Engineer: The target is a Methylobacteriaceae protein with an alkaline proteinase inhibitor/outer membrane lipoprotein Omp19 domain. Its sequence, possibly just one domain, is: MVATGRSSVVGSWNATDAAGSCKVSLSSTPSLDLYKASAAGCGNKDLAKVSAWDFRDGEVYLYQPGGTVTARLRQAGGGLEGALSKSGAQLSMAR

The starting design is a 65-residue minibinder: GYSEREYRRYREREIEEELLRYNDEELESYLRFIRERNRARGGERQAQIERLVRRLLRRRRRRRA

Predicted starting complex, target first:
Amino acid sequence: MVATGRSSVVGSWNATDAAGSCKVSLSSTPSLDLYKASAAGCGNKDLAKVSAWDFRDGEVYLYQPGGTVTARLRQAGGGLEGALSKSGAQLSMAR
Amino acid sequence: GYSEREYRRYREREIEEELLRYNDEELESYLRFIRERNRARGGERQAQIERLVRRLLRRRRRRRA
Repeated sequence: MVATGRSSVVGSWNATDAAGSCKVSLSSTPSLDLYKASAAGCGNKDLAKVSAWDFRDGEVYLYQPGGTVTARLRQAGGGLEGALSKSGAQLSMAR
Repeated sequence: GYSEREYRRYREREIEEELLRYNDEELESYLRFIRERNRARGGERQAQIERLVRRLLRRRRRRRA
């Protein structure tokens, strides 16, 4: 089943960037005007700060405390692809 | 109804408690963030959050002064 909505991306993901791989969890639990997220074991400092996410226009936005965007990820096949906002470096998430 | 008013107050307290965990820089950043979201597409929830963020920033300013 091809998922197209917010609920389809809820869950645990393996995130990969230039600093290596780590776990990013996307939850359906509300957090302010966003949804709760967490990152574990991430080498990239901005990715490690991820605390919230939102689903906008078919894309996943990852946020740090204070609303700073860490990444915007497009759905690509069964994964998510995009760039870290600060550095422009590639970020992919798969599960 | 009466339970709806209580629910709104309960949600306001939850939002405020979450924002209190932010440090000053994070709270100031979030004000910019929520203002932009309200400008693009306003809603009661976002407006409520913005009001709470502004209130908390005023309180922190008083404490630092």

Where does it sit?

Analyst: Mainly on two target loops, one carrying Ser31, Leu32, Asp33 and Leu34, the other Pro65, Gly66 and Gly67, near the strand residue Tyr63. All three binder helices take part. Every structure and outcome here is a computed prediction, unconfirmed by experiment. Each round is compared with the baseline, the best design so far.

Engineer: Round 1 combines L19V, Y22W and R45Q. What happens?

Analyst: Binder Leu19 in helix 1 touches target Leu32, the binder's loop residue Tyr22 touches Leu32 and Pro65, and its Arg45 in helix 3 hydrogen-bonds to the Leu32 backbone. The combination ranks lower. No reliable placement emerges, and although all three mutations could disturb the surroundings of Leu32, none can be singled out.

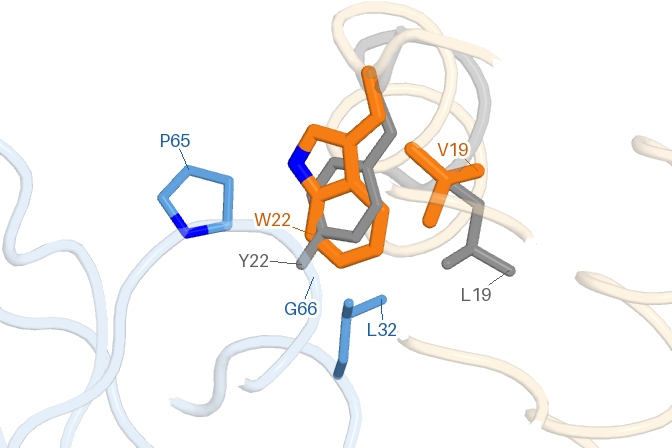
Y22W and L19V with target Leu32, Pro65 and Gly66, showing old side chains in gray, new ones in orange and target residues in blue. Throughout, dashed lines are the polar contacts of just the one model drawn; some don't hold up in repeat predictions, and the text doesn't count them.

Engineer: What about L19N alone?

Analyst: This replaces the leucine lying against target Leu32, and is predicted to be very harmful. The binder's position becomes uncertain. Polar asparagine is probably a poor partner for a hydrophobic side chain.

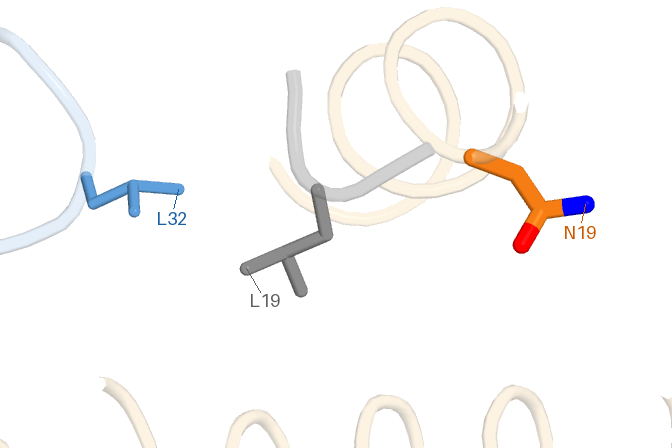
L19N, laid onto the earlier design's pose, with target Leu32.

Engineer: And I49E?

Analyst: Binder Ile49 in helix 3 rests against target Leu32 and Asp33. The variant is predicted to bind worse. It has no dependable pose, but a negative charge plausibly suits neither the greasy leucine nor the like-charged aspartate.

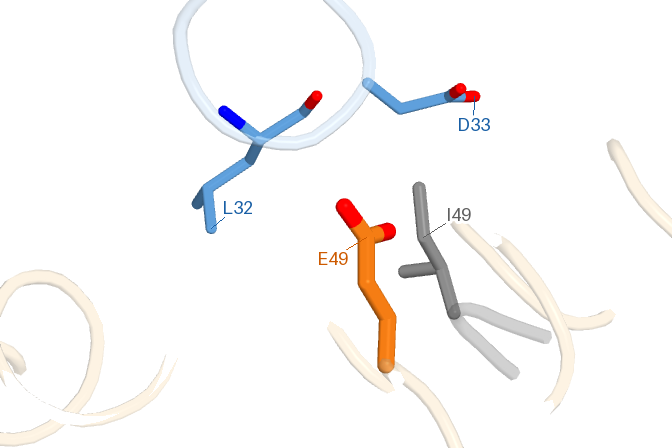
I49E beside target Leu32 and Asp33.

Engineer: Round 4 brings G1H, E4Y and Y30F. How does it fare?

Analyst: Binder Gly1 and Glu4 have no consistent target contact. Its Tyr30, in helix 2, touches target Leu32 and Gly66 and shares a backbone-to-backbone hydrogen bond with Gly66. The set is predicted to be harmless, with no real gain, so the baseline stays. Phe30 keeps those contacts, suggesting that the tyrosine hydroxyl is dispensable.

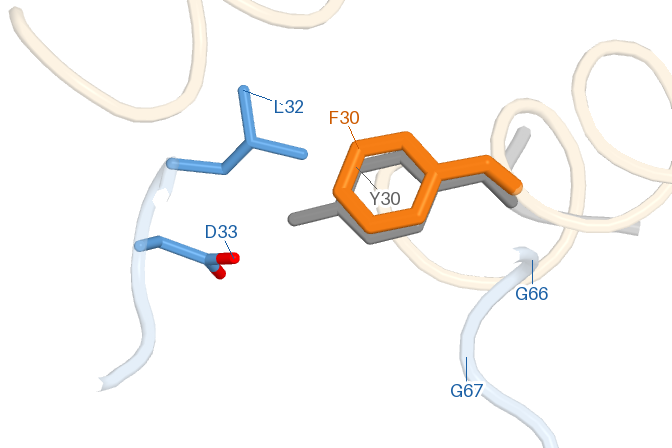
Y30F with target Leu32, Asp33, Gly66 and Gly67.

Engineer: What does Y30Q do?

Analyst: It removes the ring lying against target Leu32 and Gly66. The design ranks higher and becomes the baseline. Gln30 preserves the packing and the bond between backbones, and adds a hydrogen bond to the Gly66 backbone. Glycine leaves its backbone accessible, so a flexible amide may suit this spot better than an aromatic ring.

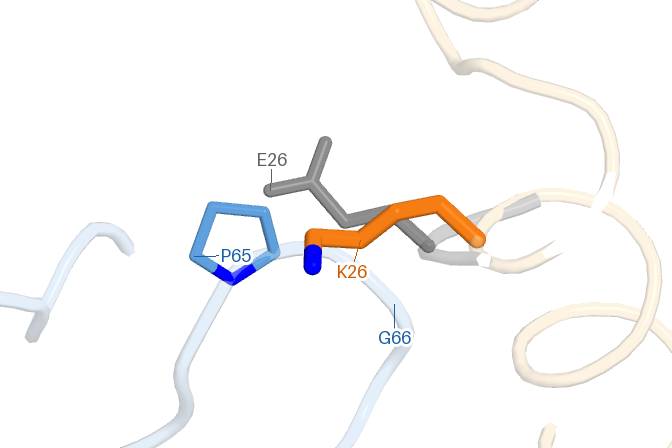
Engineer: And E26K with Q46L?

Analyst: That pair belongs before Y30Q, as round 5, and is compared with the starting design. Binder Glu26 in helix 2 touches target Pro65, and binder Gln46 in helix 3 touches Asp33. The pair ranks lower and is dropped. With no trustworthy pose, either the charge reversal or the loss of a polar neighbor for Asp33 could be responsible. Only Y30Q, from round 6, carries forward.

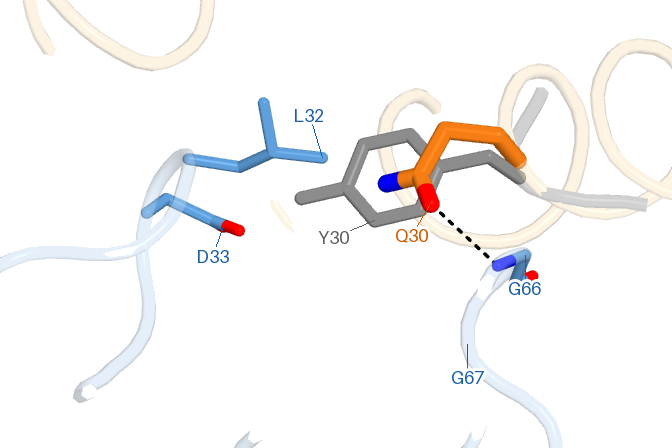
Y30Q with target Leu32, Asp33, Gly66 and Gly67.

Engineer: Round 7 adds R11L, E26Q and N38V. What follows?

Analyst: Of these binder residues, only Glu26 steadily touches the target, at Pro65. The set is predicted to be helpful, and all three mutations join the baseline. Gln26 still meets Pro65. Elsewhere in the binder, Arg45 gains contact with target Asp33 and Gln46 hydrogen-bonds to it, while Tyr22 leaves Leu32. Closer engagement of Asp33 may explain the gain, but no single mutation can take the credit.

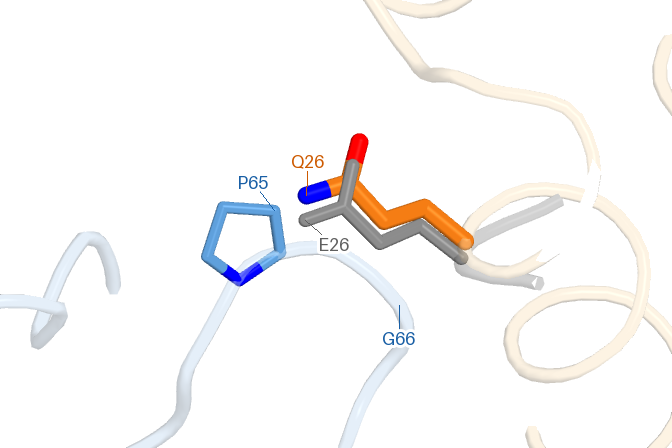
E26Q beside target Pro65 and Gly66.

Engineer: How about Q46T?

Analyst: Binder Gln46 both rests against target Asp33 and hydrogen-bonds to it. Threonine ranks far lower. It keeps a hydrogen bond but loses the packing. Binder Phe33 also leaves target Leu34 and Tyr63 for Thr68, and binder Arg37 stops packing against Asp33, although Tyr22 regains target Leu32. The shorter, branched side chain may shift how the whole binder sits.

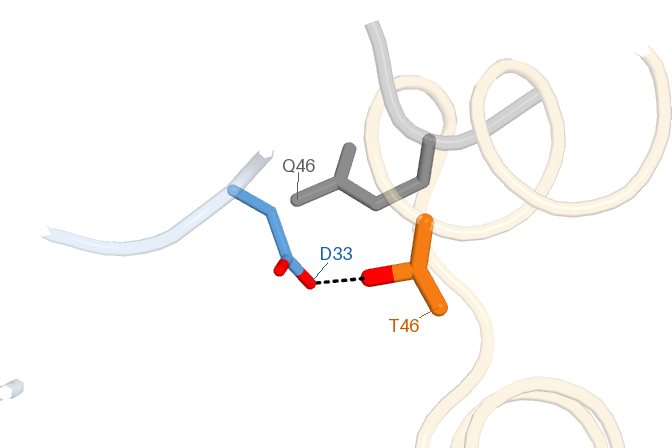
Q46T beside target Asp33.

Engineer: What does E18Q change?

Analyst: Binder Glu18 in helix 1 touches target Ser31 and Leu32, hydrogen-bonding to Ser31 and to the Leu32 backbone. The ranking is about the same, and Glu18 stays. Gln18 retains the Ser31 bond and the Leu32 packing while losing the other contacts, so the negative charge appears unnecessary.

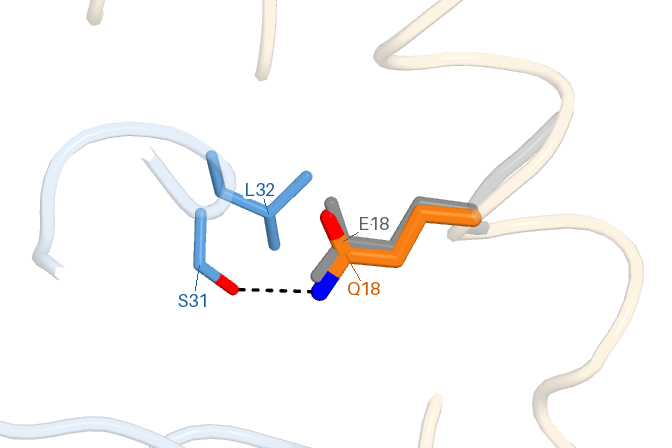
E18Q with target Ser31 and Leu32.

Engineer: Round 10 pairs L19I with Q26T. What is the result?

Analyst: Binder Leu19 contacts target Leu32, and binder Gln26 contacts Pro65. This variant is predicted to bind much worse, and cannot be placed with confidence. Both new side chains branch next to the backbone, which could alter packing, but their effects cannot be separated.

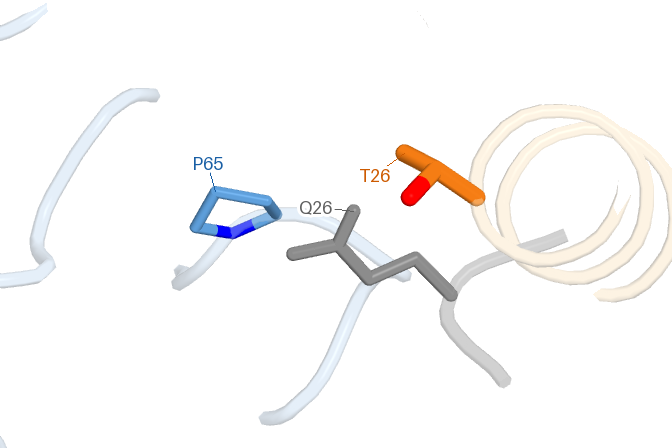
Q26T beside target Pro65.

Engineer: And Q26N by itself?

Analyst: It shortens the side chain touching target Pro65 by one carbon while keeping the amide. The mutation is predicted to be very harmful. No clear pose remains to explain why. Reach may matter, and asparagine is also less favorable in a helix than glutamine or glutamate.

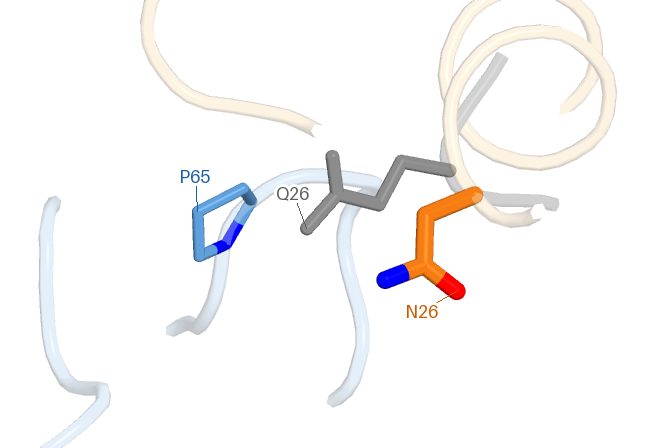
Q26N, laid onto the earlier design's pose, with target Pro65.

Engineer: What happens with E18Y?

Analyst: It replaces the glutamate that hydrogen-bonds to target Ser31 and the Leu32 backbone. The design ranks far lower, and its placement is unresolved. Since glutamine is tolerated here, the ring's bulk and shape are likelier causes than the lost charge.

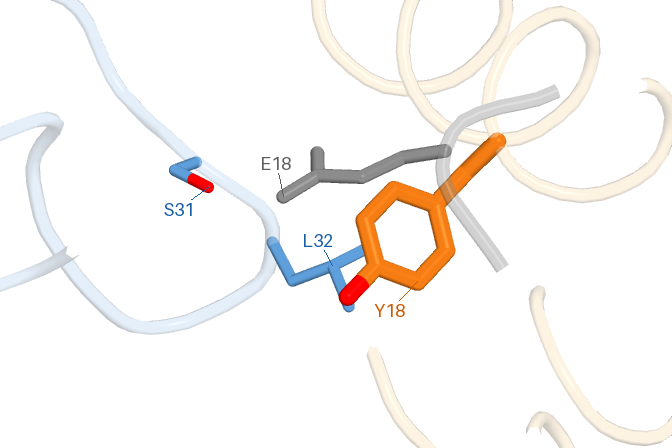
E18Y with target Ser31 and Leu32.

Engineer: Round 13 is Q30H. How does it compare?

Analyst: In this baseline, binder Gln30 touches target Leu32 and Gly66, with the backbone-to-backbone bond to Gly66. The histidine variant is predicted to bind far worse. His30 keeps those contacts and even adds a hydrogen bond to target Asp33. However, binder Glu18 loses its bond to the Leu32 backbone, and binder Arg37 and Arg45 lose their packing against Asp33. Larger rings fit here in earlier designs, so size alone is an unlikely cause. The new bond may come at the expense of neighboring contacts.

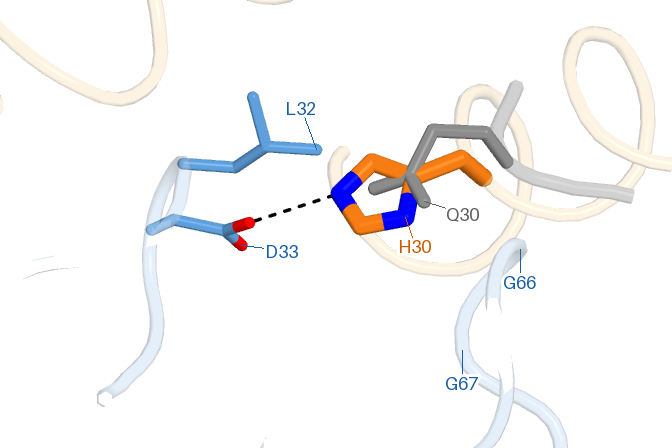
Q30H with target Leu32, Asp33, Gly66 and Gly67.

Engineer: What about E18D, R37G and Q46Y together?

Analyst: Binder Glu18 bonds to target Ser31 and Leu32, and binder Gln46 to Asp33. Binder Arg37, in helix 2, forms salt bridges with target Asp33 and Asp54 while lying near the like-charged Arg56. The combination is predicted to be very harmful, leaving no credible pose. Shorter reach, lost salt bridges, a helix loosened by glycine or a bulky ring could each contribute.

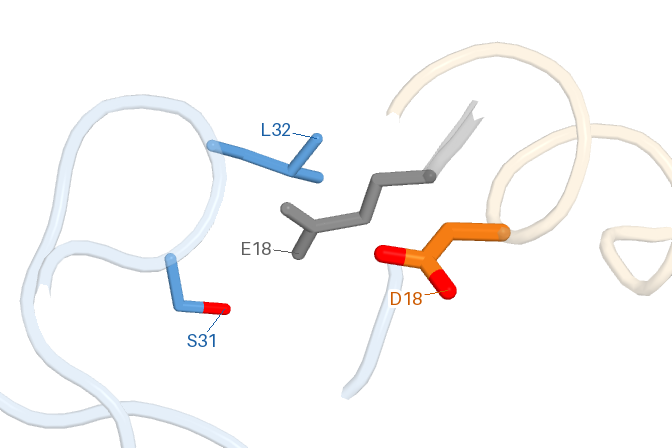
E18D with target Ser31 and Leu32.

Engineer: And Y22W with Q26N?

Analyst: Binder Tyr22 and Gln26 both lie against target Pro65. The pair ranks far lower, with no reliable view of its contacts. Q26N alone already causes a large drop, so this says little about tryptophan.

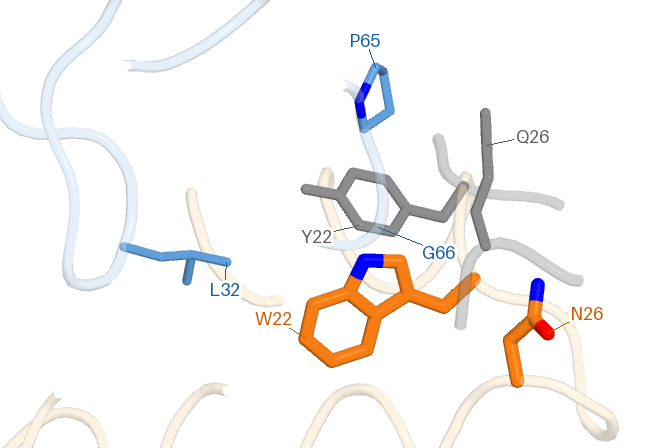
Y22W and Q26N with target Leu32, Pro65 and Gly66.

Engineer: Round 16 combines F33V and I49V. What happens?

Analyst: Binder Phe33 in helix 2 touches target Leu34, Tyr63 and Gly67, and binder Ile49 touches Leu32 and Asp33. The variant is predicted to bind better, and both mutations enter the baseline. Val33 touches only Gly67, while Val49 keeps its predecessor's partners. Binder Tyr22 regains target Leu32, binder Gln30 bonds to the Gly67 backbone, and binder Ile34 meets Asp33. Binder Arg37 loses its Asp33 packing and Asp54 salt bridge, but also moves clear of target Arg56. Smaller side chains may let the helices settle against the loops, though neither mutation is isolated.

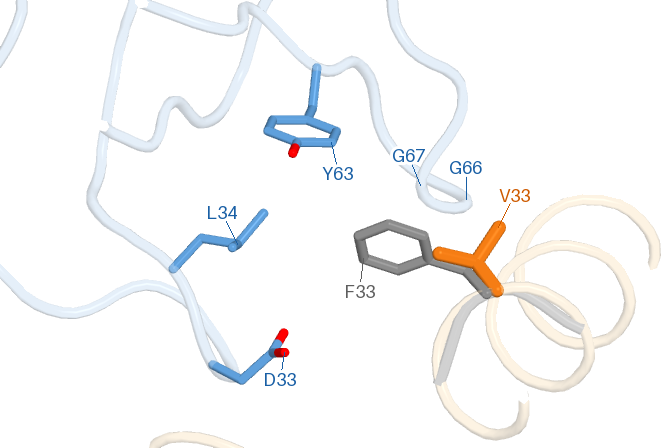
F33V with target Asp33, Leu34, Tyr63, Gly66 and Gly67.

Engineer: What do N23T, S29N and G42P do?

Analyst: The binder's loop residues Asn23 and Gly42 have no lasting target contact. Its Ser29, in helix 2, nestles against target Gly66 and hydrogen-bonds to that backbone. The set ranks far lower and is dropped. Asn29 keeps the bond but loses the packing, and Thr23 and Pro42 gain no steady contact. Binder Glu18 and Gln30 lose their bonds to the backbones of target Leu32 and Gly67, respectively. Either the larger residue at 29 or reshaped binder loops could be responsible.

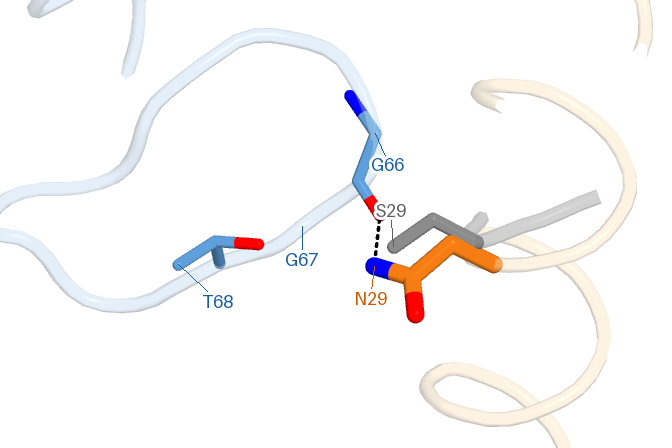
S29N with target Gly66, Gly67 and Thr68.

Engineer: Which design is best overall?

Analyst: The one from round 16, carrying R11L, E26Q, Y30Q, F33V, N38V and I49V. It ranks far higher than the start, and its interface is predicted with confidence. Its sequence is: GYSEREYRRYLEREIEEELLRYNDEQLESQLRVIRERVRARGGERQAQVERLVRRLLRRRRRRRA

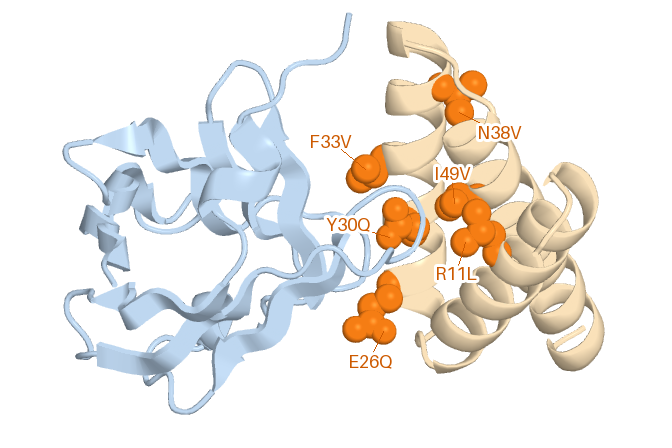
The whole final complex, with the target pale blue, the binder pale orange and side chains that differ from the start as orange spheres.

Engineer: So what does this target want from a binder?

Analyst: The predictions favor hydrophobic packing around target Leu32, supplied by binder Ile15, Leu19, Tyr22 and Val49, with glutamate or glutamine at 18 reaching target Ser31. Around target Asp33 they favor long polar or positive side chains: binder Arg37 for a salt bridge, Gln46 for a hydrogen bond, and Arg45, which also bonds to the Leu32 backbone. Along target Pro65 to Gly67, they favor binder Gln26 against the proline, with Ser29 and Gln30 bonding to the exposed backbone. A small residue at 33 is supported only together with Val49.

They disfavor asparagine at binder position 19, a negative charge at 49, shortening to asparagine at 26 or threonine at 46, tyrosine at 18 and histidine at 30. They also favor judging the interface as a whole, since a mutation can keep or add a hydrogen bond while its neighbors lose their fit.